Engineer: The target is an NADH-plastoquinone oxidoreductase subunit from unclassified Actinomycetota, possibly one domain of it: MSDPSGRVPHIDLEWGPTLDAGACTGCGACIEWCRHGVYRWTEDGSRVEVEVKTRCVVGCSHCATLCPEGALSFPTFEEIKRLRRGA

The starting binder is an antibody Fv, numbered sequentially along each chain: VH: QVQLQQSGPGLVKPSQTLSLTCAISGDSDLLYYQFWNWIRQSPSRGLEWLGRIHPLYPEANDYALSVKSRITINPDTSKNQFSLQLNSVTPEDTAVYYCARIPGSYIDAEGIWGQGTLVTVSS VL: DIQMTQSPSSLSASVGDRVTITCRASQTIRRLLAWYQQKPGKAPKLLIYAASSLQSGVPSRFSGSGSGTDFTLTISSLQPEDFATYYCQQEYRTTTFGQGTKVEIK

Predicted starting complex, target first:
Amino acid sequence: MSDPSGRVPHIDLEWGPTLDAGACTGCGACIEWCRHGVYRWTEDGSRVEVEVKTRCVVGCSHCATLCPEGALSFPTFEEIKRLRRGA
Amino acid sequence: QVQLQQSGPGLVKPSQTLSLTCAISGDSDLLYYQFWNWIRQSPSRGLEWLGRIHPLYPEANDYALSVKSRITINPDTSKNQFSLQLNSVTPEDTAVYYCARIPGSYIDAEGIWGQGTLVTVSS
Amino acid sequence: DIQMTQSPSSLSASVGDRVTITCRASQTIRRLLAWYQQKPGKAPKLLIYAASSLQSGVPSRFSGSGSGTDFTLTISSLQPEDFATYYCQQEYRTTTFGQGTKVEIK
Repeated sequence: MSDPSGRVPHIDLEWGPTLDAGACTGCGACIEWCRHGVYRWTEDGSRVEVEVKTRCVVGCSHCATLCPEGALSFPTFEEIKRLRRGA
Repeated sequence: QVQLQQSGPGLVKPSQTLSLTCAISGDSDLLYYQFWNWIRQSPSRGLEWLGRIHPLYPEANDYALSVKSRITINPDTSKNQFSLQLNSVTPEDTAVYYCARIPGSYIDAEGIWGQGTLVTVSS
Repeated sequence: DIQMTQSPSSLSASVGDRVTITCRASQTIRRLLAWYQQKPGKAPKLLIYAASSLQSGVPSRFSGSGSGTDFTLTISSLQPEDFATYYCQQEYRTTTFGQGTKVEIK
């Protein structure tokens, strides 16, 4: 167990979005939604990219539902369970 | 299978604290990685969400404005439980109280609700 | 808070009827809308999430549509077990429910 309080460190779980840059249209829904600073605008302002994935709250994936192009994906709970057992 | 079992007194006097507990059984690993909610229902106000907590990230917690000054929701991960405390209750707080997991994303597990607890606030 | 307004508040229908219930949000909630069914004495049961995604185990006669502020739940052919109260629910920021729509036997 990696944490006496029962918490698993975020970095070891690798929870957070993966963004398909080819699908992203730059609508901004995800960056406007997220209160945790996971995303940033690209330098030219045309698209969004993941800046710091590990700021994402573990278990939060609301931005994937918000994305009209389906450009965001997250680990499944089965993947998280495997990582916990491996840690 | 995840199941939610509620416990707590069904009668509370005005001005006192309403206190309920929700026990999570089955796949207990899910407690740490999901938001857990309290909702209440009355004939006059219908379904009313009270708040949610993340067991690991209290900065992600949210509470309904109507109860924010009086509500506390605490996780107890060692017991796979989370609690509701609502201070300074009045008869308008009489309702059936539910604990629940409410899916809000494509990867959340299915919605699961506790059995409900009628709490009557009366002298 | 985002207000959710359902219409109608109640309706009477017969088995086999097509039933349509609407829900309007006071500001955009994109697709973060769910529909619930509740029978007397029971907790609400999730039917639709993300506006149009059918929850596992829910019959295909239920469907949801809409985005932004206007959403619709449709029951294509009402069955005896569908007489219940239906609620919409947003989760764009906090969470609010609509006031409910009671579907009764005509």

What does the site look like?

Analyst: It spans loops and helices. The heavy chain covers target V57 and V58 and reaches a helix bearing F77 and K81, while the light chain meets target W33, T65 and L66. Every structure and binding effect here is computed, not measured.

Engineer: One variant combines heavy-chain P103G with light-chain R30Y and E91D. P103 has no steady contact, R30 lies against target A29 and L66 and salt-bridges E32, and E91 grazes target W33 and H62. Improvement or liability?

Analyst: A predicted improvement, so it becomes the reference. Y30 keeps the packing without the salt bridge, D91 hydrogen-bonds to target H62, and G103 makes no steady contact. The shorter acid may fit H62 better, but the swaps share the credit.

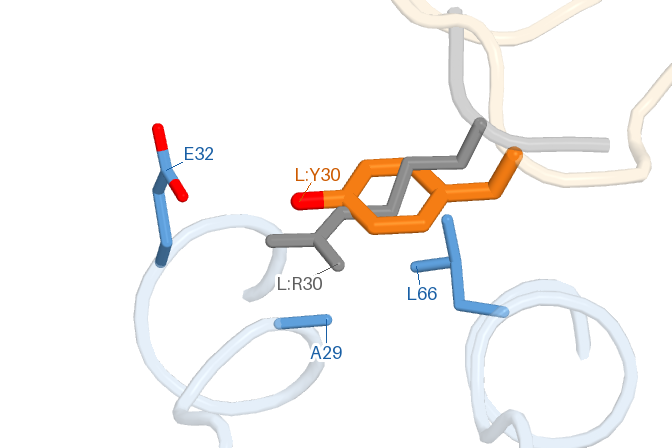
Light-chain R30Y near target A29, E32 and L66, with the old side chain gray, the new orange and the target blue. In every panel, a dashed line is a polar contact in that particular model; a bond that most other predictions lack is treated as absent in the text.

Engineer: Next come heavy-chain H54D and light-chain A50Q and Y92V. H54 rests on target V57 and hydrogen-bonds to the V58 backbone, A50 brushes target T65, and Y92 covers target W33 and L66. Stronger or weaker association?

Analyst: Weaker, by prediction. D54 and Q50 hydrogen-bond to target H36 and T65 respectively, but V92 hardly reaches the target. The pose shifts, and heavy-chain Y57 leaves target V57 and V58. The new bonds probably cannot repay the lost packing.

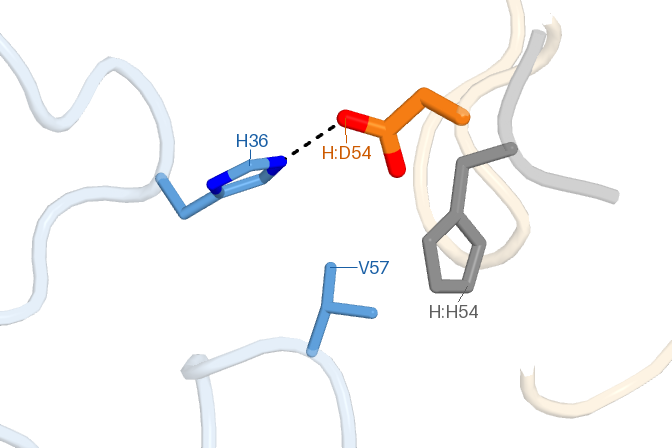
Heavy-chain H54D with target H36 and V57, the old binder laid onto the new pose.

Engineer: Should I prioritize heavy-chain Y33E and Y106F with light-chain Y30L? Y33 sits against target L13, V58, I80 and R84, Y106 against target W15 and S61, and Y30 against target A29 and L66.

Analyst: No, predicted binding falls. E33 salt-bridges target R84 and F106 reaches target G59, F77 and I80. But E33 loses L13 and I80, and L30 only skims the surface, so losing those two rings may outweigh the gains.

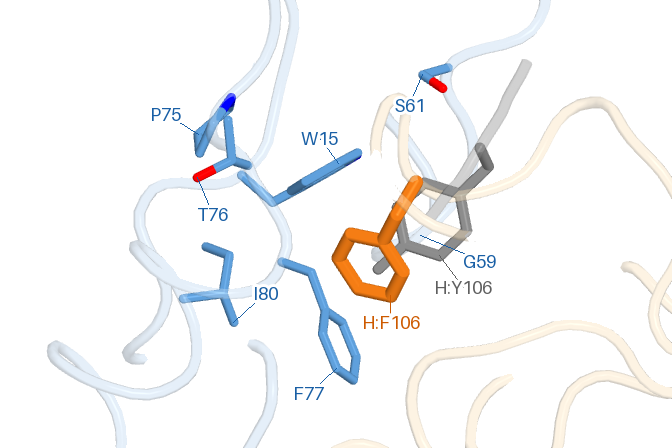
Heavy-chain Y106F among target W15, G59, S61, F77 and I80.

Engineer: Judge heavy-chain Y33N with light-chain A50L and Y92M. That replaces both the tyrosine on target L13 and V58 and the one on W33 and L66, plus the alanine beside T65. Does binding drop?

Analyst: Yes, sharply in the model. No reliable pose emerges, so new contacts are unknown. Removing an aromatic support from each chain is a plausible cause.

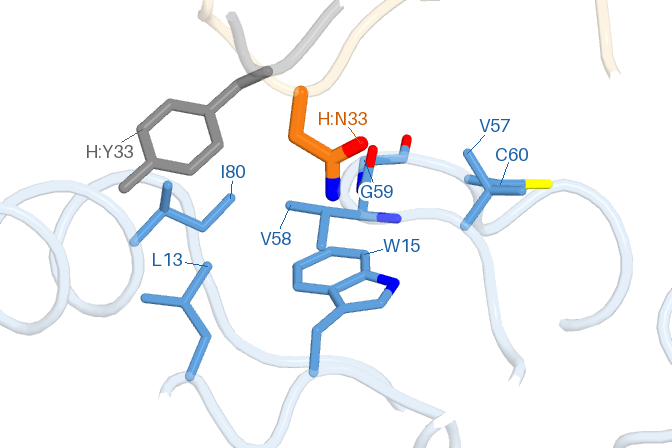
Heavy-chain Y33N laid onto the reference pose, near target L13, V58 and I80.

Engineer: What about heavy-chain Y33Q and L56E with light-chain A50N? Besides those Y33 and A50 contacts, L56 leans on target R7. Does the grip tighten or loosen?

Analyst: It is expected to loosen. Q33 keeps target L13 and V58 but not I80 or R84, E56 only grazes target V8 and H10, and N50 meets T65. Heavy-chain I107 also leaves target F77, so reduced contact with that helix may matter.

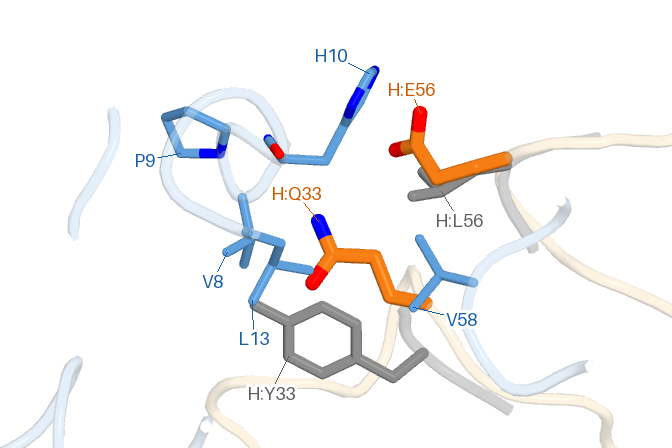
Heavy-chain Y33Q and L56E near target V8, H10, L13 and V58.

Engineer: Do heavy-chain Y32F, Y33R and I107T help or hurt? Y32 touches target S5 and R7, Y33 spans target L13, V58, I80 and R84, and I107 rests on target F77 and I80.

Analyst: They are a large predicted liability. F32 keeps R7, and R33 keeps L13 and V58 while bonding to target D3 and the V8 backbone. Yet R33 and T107 both give up I80, and T107 loses F77. Threonine is probably too small and polar for that patch.

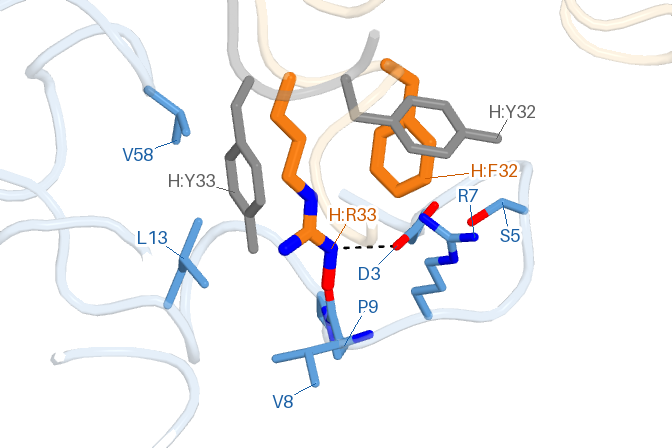
Heavy-chain Y33R and Y32F with target D3, S5, R7, V8, L13 and V58.

Engineer: Heavy-chain G104 has no steady target contact. Does G104N alone strengthen or weaken the association?

Analyst: Neither, as modelled, so the reference stays. N104 finds no steady partner either, which may be why little changes.

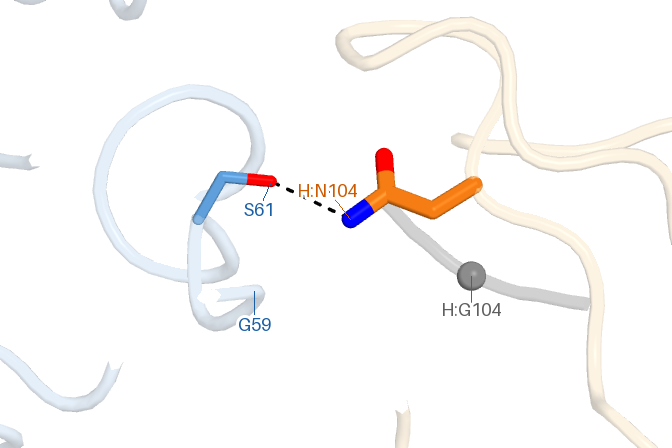
Heavy-chain G104N near target G59 and S61, the old binder laid onto the new pose.

Engineer: Is heavy-chain D27A with Y33D and Y57V worth making? D27 has no steady contact in the reference, Y33 has its patch around target L13 and V58, and Y57 covers target H10, V57 and V58.

Analyst: Deprioritize it; computed binding falls steeply, and no pose is trustworthy. Both rings on target V58 go at once, which likely strips the cover from a hydrophobic loop.

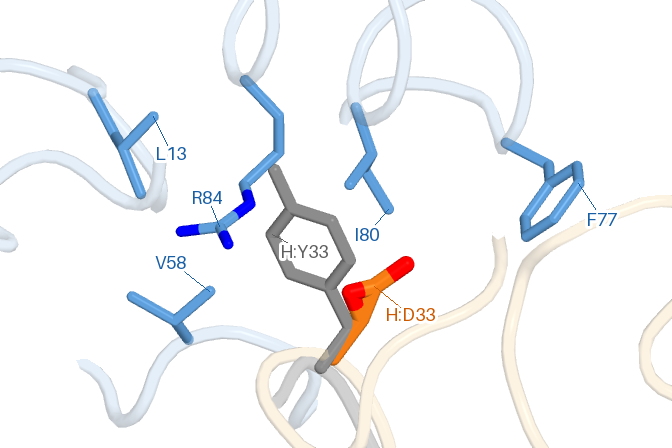
Heavy-chain Y33D laid onto the reference pose, near target L13, V58, F77, I80 and R84.

Engineer: Take heavy-chain H54L alone, replacing the histidine that contacts target V57 and the V58 backbone. Does binding drop?

Analyst: Yes, the predicted drop is large, and the complex has no dependable pose. Leucine could pack against valine, but its side chain cannot hydrogen-bond. Given the aspartate variant too, this spot seems to need histidine's combination of flat ring and hydrogen-bond donor.

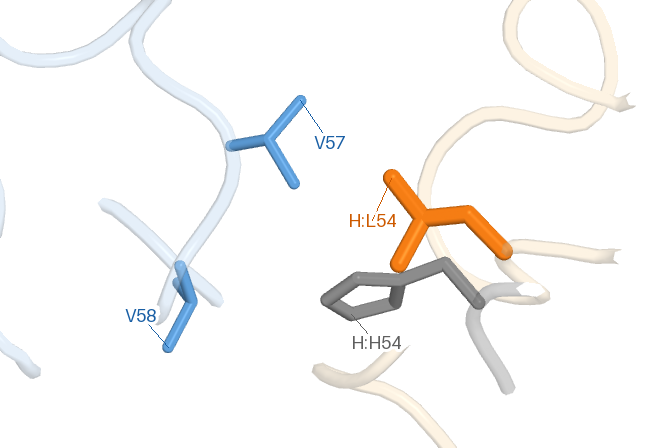
Heavy-chain H54L beside target V57 and V58.

Engineer: How do heavy-chain D29E, Y32E and Q34L affect the grip? D29 salt-bridges target R84 and R85, Y32 touches target S5 and R7, and Q34 brushes target F77.

Analyst: They are predicted to strengthen it, and this becomes the reference. E29 keeps the R85 bridge and lies along target K81, L34 packs against F77, and heavy-chain E32 has no steady contact. A longer acid and a nonpolar neighbour for F77 plausibly suit this helix, though neither swap is isolated.

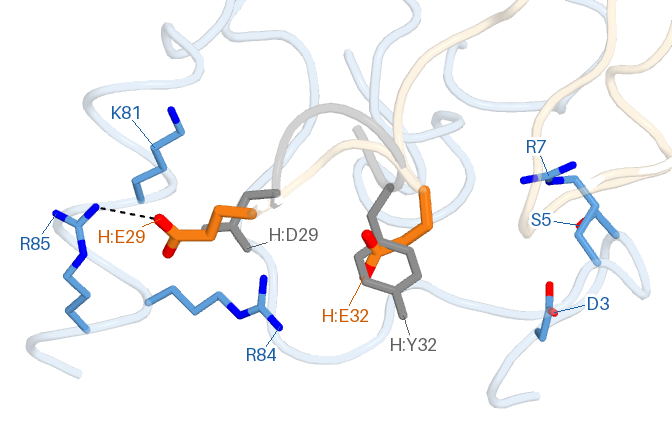
Heavy-chain D29E and Y32E with target S5, R7, K81, R84 and R85.

Engineer: Heavy-chain L30 nestles against target F77, I80 and K81. Is L30T an improvement or a liability?

Analyst: Neither; it is computed to be neutral and is not kept. T30 loses I80 but holds F77 and K81, which apparently suffices.

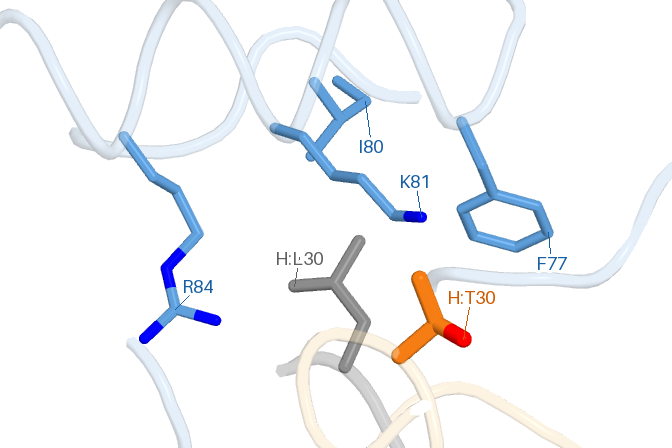
Heavy-chain L30T near target F77, I80, K81 and R84.

Engineer: Heavy-chain Y106 now rests on target S61. Does Y106R weaken or strengthen the association?

Analyst: It does neither in the prediction, so tyrosine stays. R106 only grazes target S61 and T65, while heavy-chain E32 gains a salt bridge to target R84. The ring seems dispensable here.

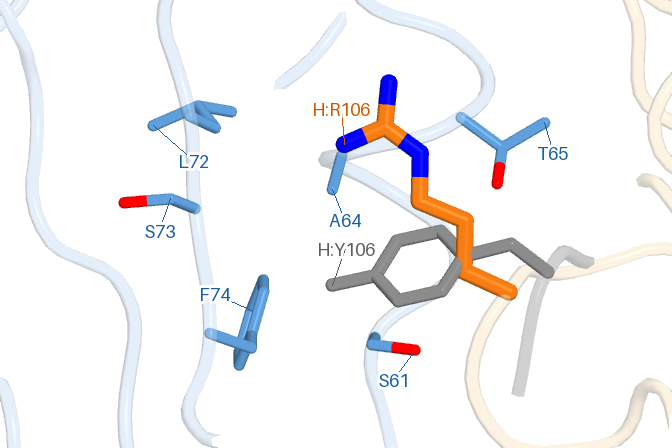
Heavy-chain Y106R near target S61, T65 and F74.

Engineer: Should I prioritize heavy-chain Y57P with light-chain L32M and Y92S? Y57 covers target V57 and V58, and L32 meets target H62, T65 and L66. Y92 lies on target W33 and L66, its backbone hydrogen-bonding to W33.

Analyst: No, expected binding falls. P57 has no steady contact, M32 trades T65 for W33, and S92 keeps W33 and gains a backbone bond to H62 but loses L66. The smaller replacements for the tyrosines probably leave hydrophobic surface uncovered.

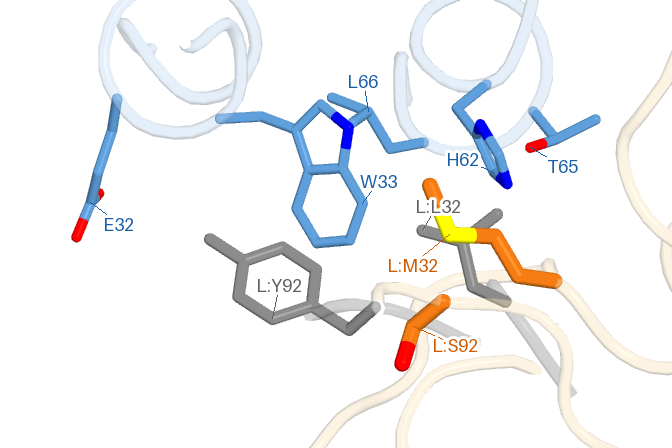
Light-chain L32M and Y92S among target E32, W33, H62, T65 and L66.

Engineer: Judge heavy-chain G104N on the current reference, where G104 just brushes target T65. Does binding drop?

Analyst: No, predicted binding climbs, making this the reference. The N104 backbone hydrogen-bonds to target T65, and neighbouring S105 bonds to target S61. Asparagine may favor a loop shape that positions both. The same swap is neutral before the changes at heavy-chain 29, 32 and 34, so its benefit appears to depend on context.

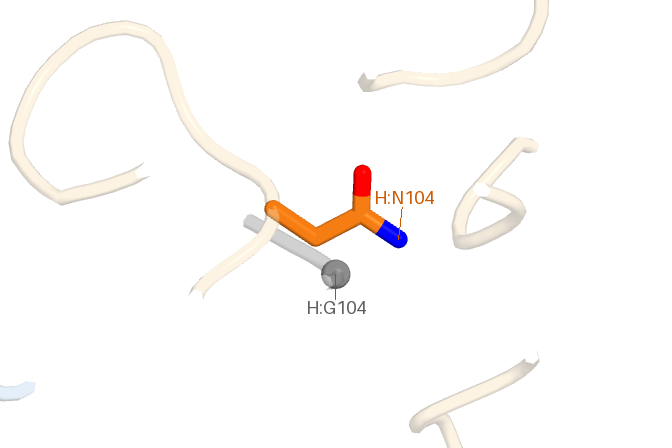
Heavy-chain G104N, with no target residue close enough to be drawn.

Engineer: Consider heavy-chain L56M, Y57R and Y106M. L56 grazes target S2, Y57 lies over target P9, V57 and V58, and Y106 hydrogen-bonds to the target F74 backbone. Tighter or looser?

Analyst: Looser, as computed. R57 bonds to target H10 and keeps V57 but loses P9 and V58. M56 has no steady contact, M106 only skims target S61, and the N104 bond to T65 disappears. Lost packing and hydrogen bonds may both contribute.

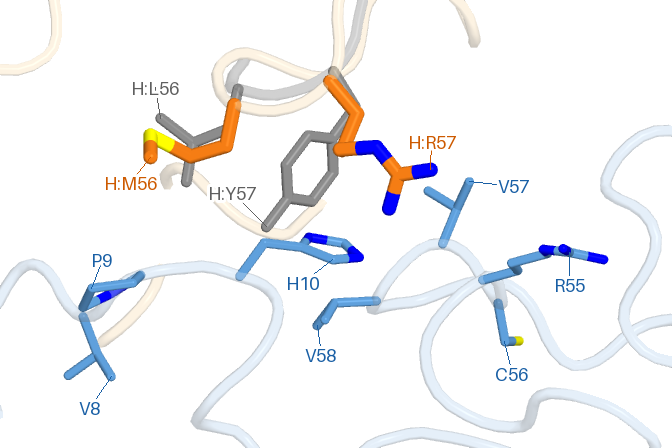
Heavy-chain Y57R and L56M near target P9, H10, V57 and V58.

Engineer: Which design is best overall?

Analyst: The one carrying heavy-chain D29E, Y32E, Q34L, P103G and G104N with light-chain R30Y and E91D. Its modelled interface is confident, and its predicted binding is far better than the start's: VH: QVQLQQSGPGLVKPSQTLSLTCAISGDSELLEYLFWNWIRQSPSRGLEWLGRIHPLYPEANDYALSVKSRITINPDTSKNQFSLQLNSVTPEDTAVYYCARIGNSYIDAEGIWGQGTLVTVSS VL: DIQMTQSPSSLSASVGDRVTITCRASQTIYRLLAWYQQKPGKAPKLLIYAASSLQSGVPSRFSGSGSGTDFTLTISSLQPEDFATYYCQQDYRTTTFGQGTKVEIK

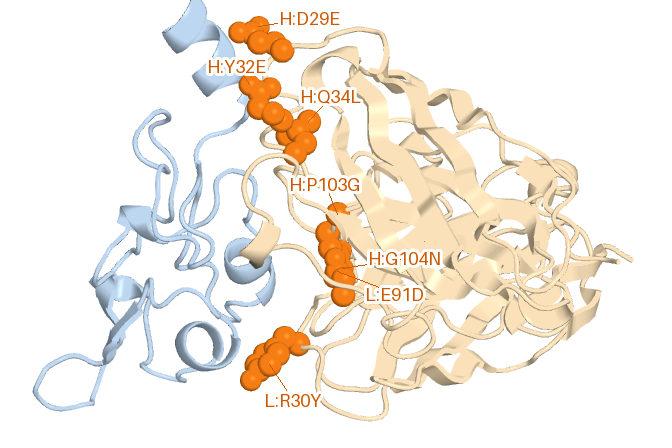
The final complex, target pale blue and binder pale orange, with side chains that differ from the start as orange spheres.

Engineer: What does this target want from a binder?

Analyst: The predictions favor rings over its hydrophobic patches: heavy-chain Y33, H54 and Y57 around target V57 and V58, and light-chain Y30 and Y92 around target A29, W33 and L66. At the target helix, they favor nonpolar heavy-chain L34 and I107 against F77, with acidic D27 and E29 facing K81 and R85. Hydrogen bonds from light-chain D91 and heavy-chain N104 and S105 engage target H62, T65 and S61 respectively.

Heavy-chain 30 tolerates threonine and 106 tolerates arginine, at least before G104N. Avoid trading the central rings for smaller or charged side chains, even for a new polar contact. Only H54 is shown to matter by a lone swap; the case for the tyrosines rests on combined ones.